An antibody Fv against the cell division protein ZapA

The surface this Fv covers on ZapA, from Terriglobales, has two main parts: a pair of strands bearing valines and a glutamate, and a helix where small and hydrophobic side chains lie among charged ones. CDR-H2 runs along the strands, while CDR-H3 sits on the helix, flanked by CDR-H1 and CDR-L1.

The target sequence: MTAAEQSRAELAARDAGAVVVEIYDQVYQLSGTDPMYIQRLAALVDARMRAISAHGATVDSLRVAVLAALNIADEMLSTQARHDRLAATMNHATSSVHANVQSRTGSLMDMLDEVLDSRKAG

The starting Fv: VH: QVQLVESGGGVVQPGRSLRLSCAASGFTFGYYWMHWVRQAPGKGLEWVAVITNGGLLKYYADSVKGRFTISRDNSKNTLYLQMNSLRAEDTAVYYCARMDLLSEPPILAFDIWGQGTMVTVSS VL: DIQMTQSPSTLSASVGDRVTITCRASQSVGSLLAWYQQKPGKAPKLLIYKASNLQSGVPLRFSGSGSGTEFTLTISSLQPDDFATYYCQQSKYPYTFGQGTKVEIK

Predicted complex (target, then binder):
Amino acid sequence: MTAAEQSRAELAARDAGAVVVEIYDQVYQLSGTDPMYIQRLAALVDARMRAISAHGATVDSLRVAVLAALNIADEMLSTQARHDRLAATMNHATSSVHANVQSRTGSLMDMLDEVLDSRKAG
Amino acid sequence: QVQLVESGGGVVQPGRSLRLSCAASGFTFGYYWMHWVRQAPGKGLEWVAVITNGGLLKYYADSVKGRFTISRDNSKNTLYLQMNSLRAEDTAVYYCARMDLLSEPPILAFDIWGQGTMVTVSS
Amino acid sequence: DIQMTQSPSTLSASVGDRVTITCRASQSVGSLLAWYQQKPGKAPKLLIYKASNLQSGVPLRFSGSGSGTEFTLTISSLQPDDFATYYCQQSKYPYTFGQGTKVEIK
């Protein structure tokens, strides 16, 4: 397939709701209507697989893919745990504000201090 | 430290060929999509081509399809543009540019550019 | 092809002015829109990505807004360093730039 034929095929696939991606030296056609999001998913998986293969002694692509999947799953579980702790912190901050209002301590400073101020980034 | 440097520009006659190179440093080259963008003297920016991080998928502007070939060698951290059957309207400064899909939030735009190399196609 | 149309083509302004540049796409690009600044003889510099995200190192006086087909770049208080040409660019296929807006000193 020439470069021009590949380009026309990609246009036709995107028009039909398909997205062509590259992951770890292979090409896949995926279903989806958000092409750049799907390309980003492919790039994330590809980068993870290349990082794993650079540290390992193996060139076995299945083993690299399984390790990448485990690494992504671990990151997902860690992110969920972090999200759950943040949600609990927000519930405690809300309860403290209500208690402060009732006790007439009258300050929102503690709740604001628990939230890091990202708006001060350089 | 993050840097792209183009080379290989020059003056050539119509119908001839020229190969541009773009040397990358200061980042993991194989994690990024790479683009060529050109700018004719006194004119705006025109996208030319893109290549995926592993080099298997390539896409071109209609104005260059069938004449130009984008490629990369990740072991040499180098992007290439092979330009065949050059025309006067190909006269431009050619930039290489990096596109980042991995950042959070994703940039999905050209966050690093080279300084460009001039290609002049004249008889 | 998605065509990108910028307005105005040229804009004269004084230091301290609020400057607004508009970019219109011939069909929806969602939020996949970037803004670049270019000075004569230099490479373009990314200012805004995904319509409204400020690139690292870009002054806070720059902001972007819009989605779909209409986008704006705003400079809240124009500085001497801001006299340049500005380009919008969509990230759908093909990657298309607007024709540019030159911001000149009044």

All structures and binding changes here are computed from predicted interfaces, and none is measured. Numbering is sequential along each chain, not by an antibody scheme. Binder residues carry VH or VL, and the others belong to ZapA. Each mutant is made from the running best, initially the starting Fv.

The VL L32F mutant shows poorer predicted binding. VL Leu32, in CDR-L1, rests against Met36 on the helix. Phenylalanine is also hydrophobic, though larger and flatter, but the mutant cannot be placed reliably on ZapA, so the cause stays open.

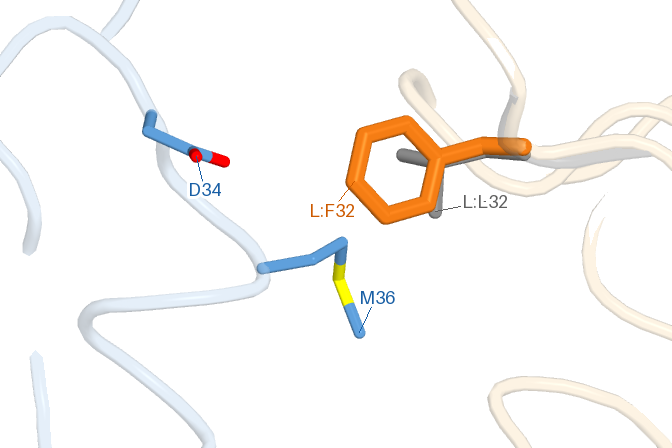
VL L32F laid onto the earlier pose near Asp34 and Met36, with the old side chain gray, the new one orange and target residues blue. Each close-up shows one of several predicted models, with close polar atoms joined by dashes; the discussion ignores those that don't recur across predictions.

The Fv carrying VH L57I and VL L32A is predicted to fall far short of the running best. VH Leu57, in CDR-H2, lies across Val20, Val21, Glu22 and Val27. Isoleucine branches closer to the backbone and may fit there poorly, while alanine may not reach Met36. No dependable pose emerges, and the two effects cannot be separated.

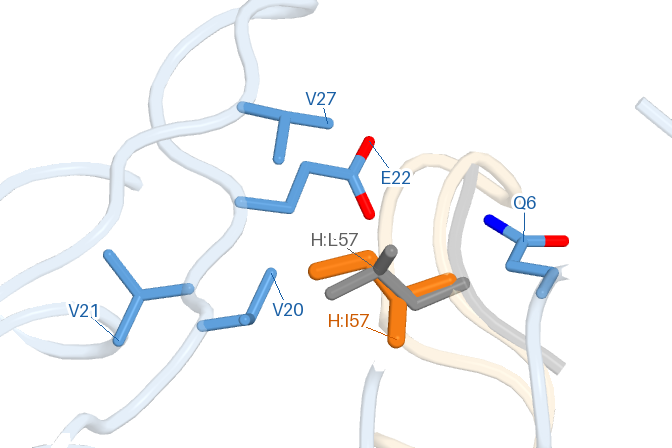
VH L57I beside ZapA Val20, Val21, Glu22 and Val27.

Per the model, VH L56V with VH L101Y probably impairs recognition severely. VH Leu56 touches Glu22, Asp25, Gln26 and Val27, and VH Leu101, in CDR-H3, sits against Gln39, Arg40 and Ala43. One side chain shrinks on the strands as the other swells on the helix, and with the pose uncertain, either could be responsible.

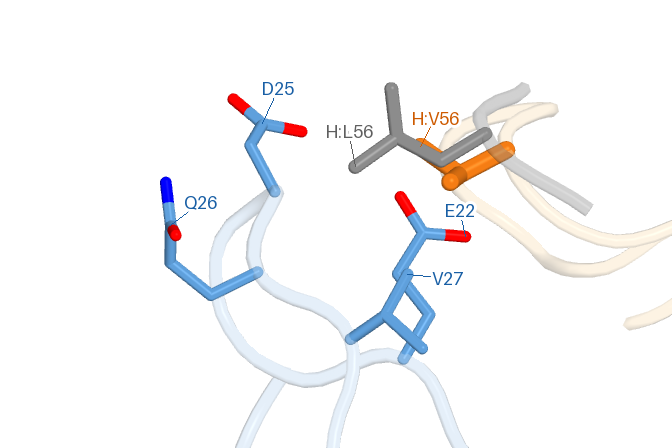
VH L56V beside ZapA Glu22, Asp25, Gln26 and Val27.

Carrying VH L56Y and VH Y59H, the modelled complex appears less stable than the running best. A bulky ring replaces the leucine on the strands, and a smaller, more polar ring replaces VH Tyr59 of CDR-H2, which leans on Glu10 in the N-terminal helix. The new contacts are unresolved, and the starting Fv stays.

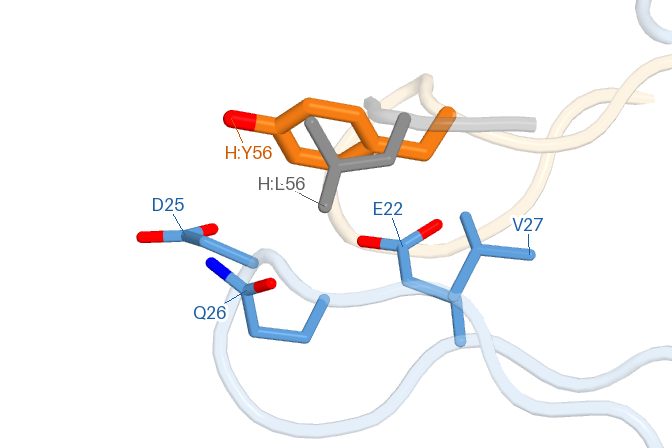
VH L56Y with ZapA Glu22, Asp25, Gln26 and Val27.

The VL L32Y mutant is expected to bind more tightly than the running best. Tyrosine keeps the contact with Met36 and also reaches Asp34 in the adjoining loop, packing against it and forming a hydrogen bond. Since phenylalanine fares worse than leucine here, the gain likely comes from the hydroxyl, a good donor for a carboxylate. This mutation is carried forward.

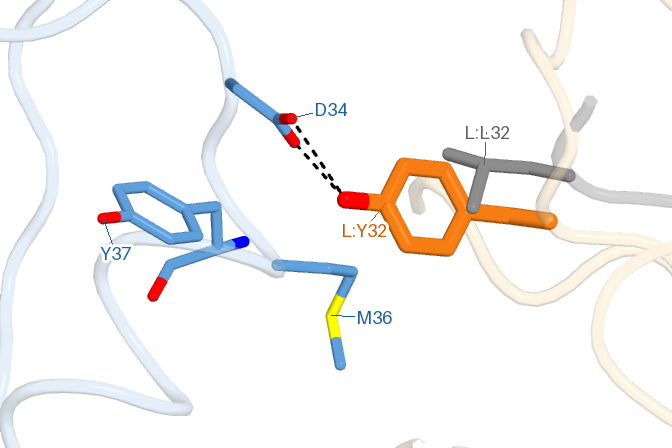
VL L32Y beside ZapA Asp34, Met36 and Tyr37.

The VH L101P mutant shows much poorer computed binding. Besides packing along the helix, VH Leu101 hydrogen-bonds to Arg40 through its backbone. Proline shortens the side chain and constrains the main chain, so it could disturb both interactions, although there is no trustworthy structure to confirm this.

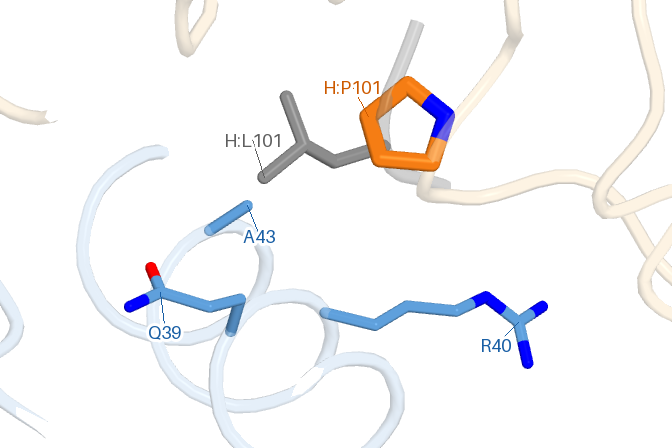
VH L101P beside ZapA Gln39, Arg40 and Ala43.

With VH G54D, the Fv underperforms the running best by a wide margin in predicted binding. VH Gly54 is part of a stretch of CDR-H2 whose backbone hydrogen-bonds to Glu22. Aspartate would bring a negative charge close to that glutamate and restrict the turn's flexibility. Both explanations are inferences, as the model settles on no clear pose.

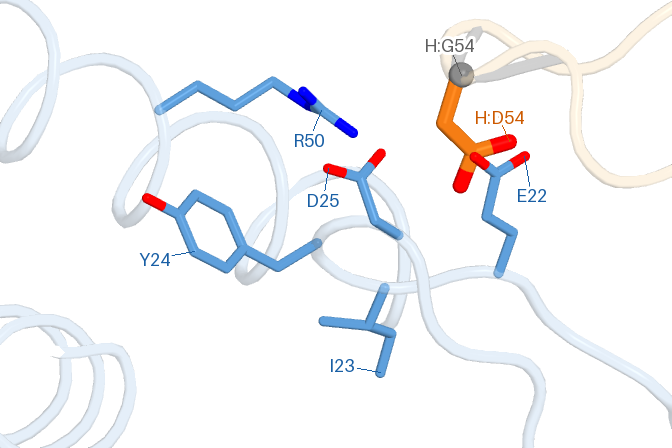
VH L56's neighbouring turn with the G54D mutation, laid onto the earlier pose near ZapA Glu22, Asp25 and Arg50.

According to the model, VH T52G probably weakens recognition greatly. VH Thr52, also in CDR-H2, hydrogen-bonds to Glu22. Glycine removes the hydroxyl and may loosen the loop that holds this glutamate, but the mutant's placement is too uncertain to tell.

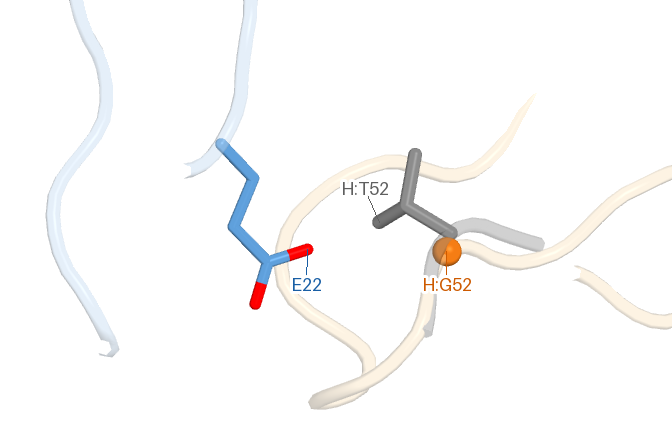
VH T52G laid onto the earlier pose beside ZapA Glu22.

With VH L101I and VH E104R, the computed complex appears far less stable than the running best. VH Glu104, in CDR-H3, forms a salt bridge with Arg40, so an arginine would set like charges together. Isoleucine may also fit the helix less well than leucine. There is no reliable pose, and neither mutation can be blamed alone.

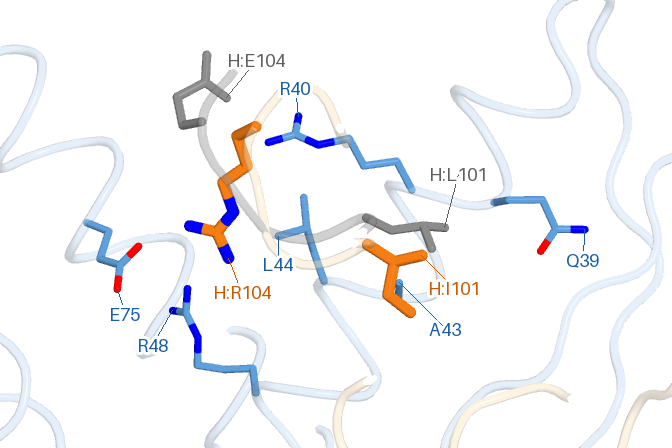
VH L101I and E104R laid onto the earlier pose near ZapA Gln39, Arg40, Ala43 and Leu44.

The VH N53Q mutant should, by prediction, bind more tightly than the running best. VH Asn53, in CDR-H2, hydrogen-bonds to Asp46. Glutamine keeps that bond, packs against Asp46 and adds a hydrogen bond to the Glu22 backbone, so the extra methylene seems to let the amide bridge helix and strand. Elsewhere, VH Tyr31 gains contact with Arg50, and VH Leu57 loses its contact with Glu22. The mutation joins VL L32Y in the running best.

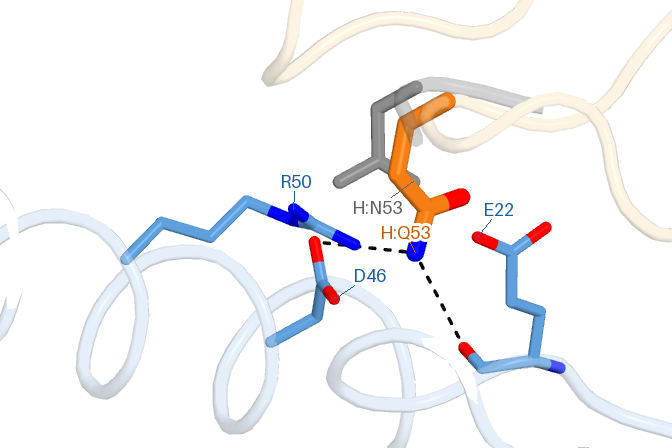
VH N53Q with ZapA Glu22, Asp46 and Arg50.

The VH T52H mutant shows weaker modelled binding. Threonine both touches and hydrogen-bonds to Glu22, whereas histidine bonds to Asn71, with the Fv docked differently. Taken with the glycine result, this suggests that a small hydroxyl-bearing side chain helps hold the original pose.

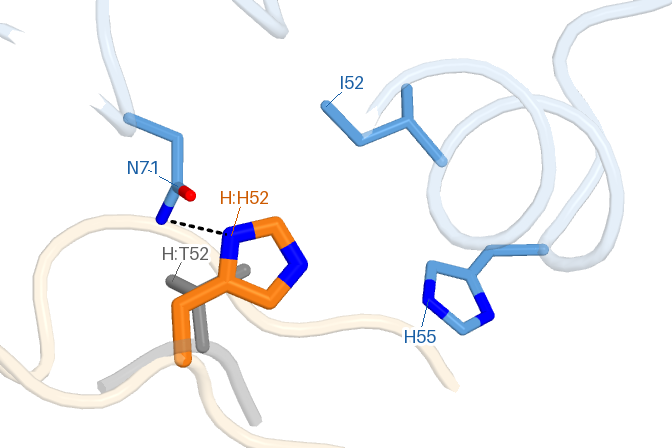
VH T52H with the old binder laid onto the new pose, near ZapA Ile52, His55 and Asn71.

The Fv carrying VH Q53M and VH L101G is computed to bind far less well than the running best. Methionine lacks the amide that links Asp46 to the Glu22 backbone, and glycine leaves no side chain to lie on the helix. Either loss could matter, and no convincing pose distinguishes them.

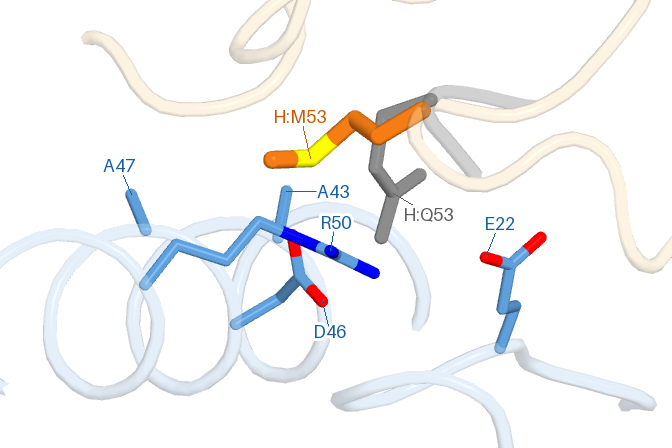
VH Q53M laid onto the earlier pose near ZapA Glu22, Ala43, Asp46 and Arg50.

Per the model, VH L56R probably leaves recognition intact. Arginine keeps the backbone hydrogen bond to Glu22 and the packing against Glu22 and Asp25. It gives up Gln26, Val27 and a backbone bond to Gln6, but gains a hydrogen bond to the Asp25 backbone. The trade looks about even, and the running best keeps leucine.

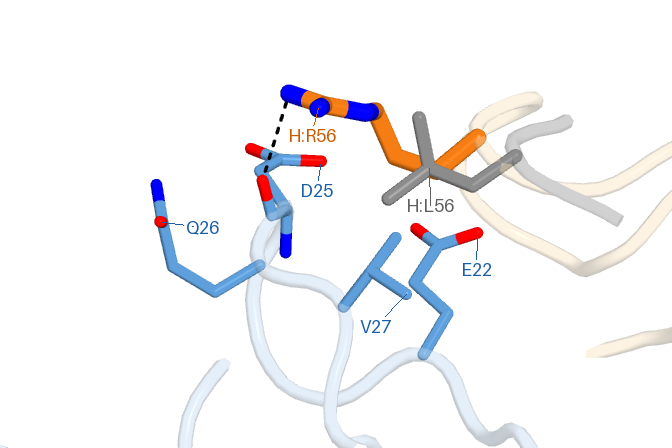
VH L56R beside ZapA Glu22, Asp25, Gln26 and Val27.

Carrying VH L108Y and VL P94F, the predicted complex appears more stable than the running best. In CDR-H3, VH Leu108 touches only Met36, while tyrosine extends to Arg40 as well. In CDR-L3, VL Pro94 just grazes Arg14, whereas phenylalanine lies against Ser7, Glu10 and Leu11 of the N-terminal helix. The framework now meets that helix too, with VH Tyr60 on Ala3 and VH Lys65 on Ala4, though the lysine comes near the like-charged Arg8. VH Leu101 stops packing against Arg40. The larger rings plausibly bury more surface, but their shares are unknown. Both mutations are kept.

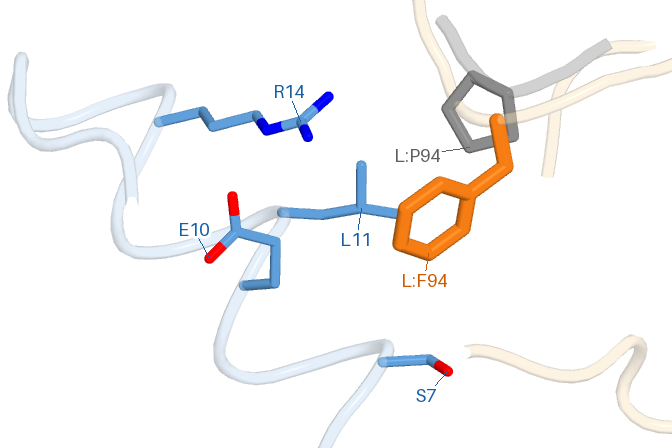
VL P94F beside ZapA Ser7, Glu10, Leu11 and Arg14.

The VH Q53R mutant is expected to bind less tightly than the running best. Arginine retains the bond to the Glu22 backbone, adds one from its own backbone to Glu22, touches Ala43 and turns the hydrogen bond with Asp46 into a salt bridge. These contacts do not explain the loss. Burying a charge may cost more than it returns, and glutamine stays.

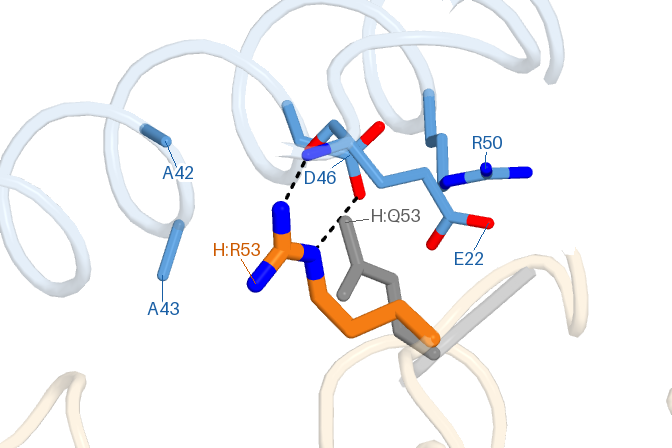
VH Q53R with ZapA Glu22, Ala43, Asp46 and Arg50.

The VH E104S mutant shows essentially unchanged predicted binding. The salt bridge with Arg40 disappears, and serine scarcely reaches the arginine. The bridge therefore seems to contribute little, perhaps because water competes for both charges. The mutation is not adopted.

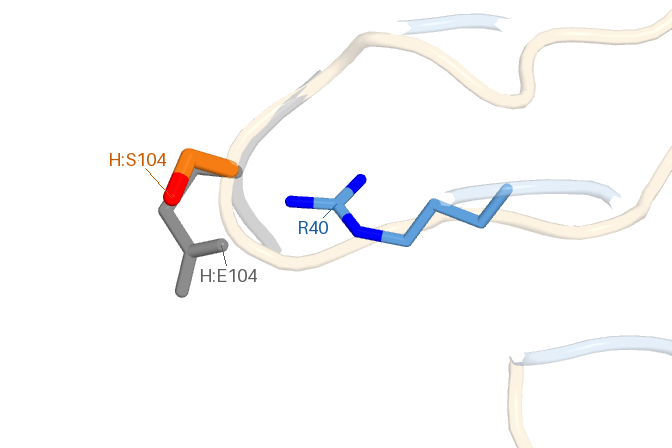
VH E104S beside ZapA Arg40.

The best design overall carries VH N53Q, VH L108Y, VL L32Y and VL P94F. It is predicted to bind far better than the starting Fv, and its interface is modelled with confidence.

Its sequence: VH: QVQLVESGGGVVQPGRSLRLSCAASGFTFGYYWMHWVRQAPGKGLEWVAVITQGGLLKYYADSVKGRFTISRDNSKNTLYLQMNSLRAEDTAVYYCARMDLLSEPPIYAFDIWGQGTMVTVSS VL: DIQMTQSPSTLSASVGDRVTITCRASQSVGSYLAWYQQKPGKAPKLLIYKASNLQSGVPLRFSGSGSGTEFTLTISSLQPDDFATYYCQQSKYFYTFGQGTKVEIK

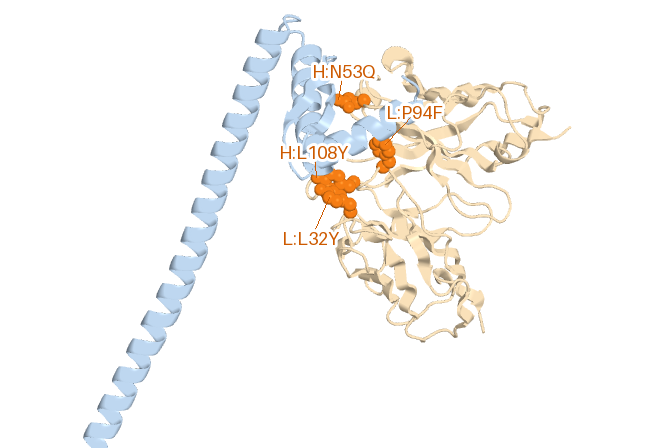
The whole final complex, with ZapA pale blue, the Fv pale orange and the side chains that differ from the start as orange spheres.

On the strands, the predictions favor a CDR-H2 that holds Glu22 through a small hydroxyl at VH 52 and the backbone of VH Gly54 and VH Gly55. A long, neutral amide at VH 53 links this site to Asp46, and VH Leu57 covers the valines. On the helix bearing Arg40, they favor keeping VH Leu101 and placing a tyrosine at VL 32, where it can both touch Met36 and bond to Asp34. Aromatic rings at VH 108 and VL 94 are favored as a pair, reaching Arg40 and the N-terminal helix respectively.

There is some latitude at VH 56, which accepts arginine, and at VH 104, which accepts serine. The predictions argue against glycine or histidine at VH 52, arginine at VH 53, aspartate at VH 54, proline at VH 101 and phenylalanine at VL 32. Overall, well-placed neutral hydrogen bonds and broad packing seem to count for more on this surface than salt bridges do.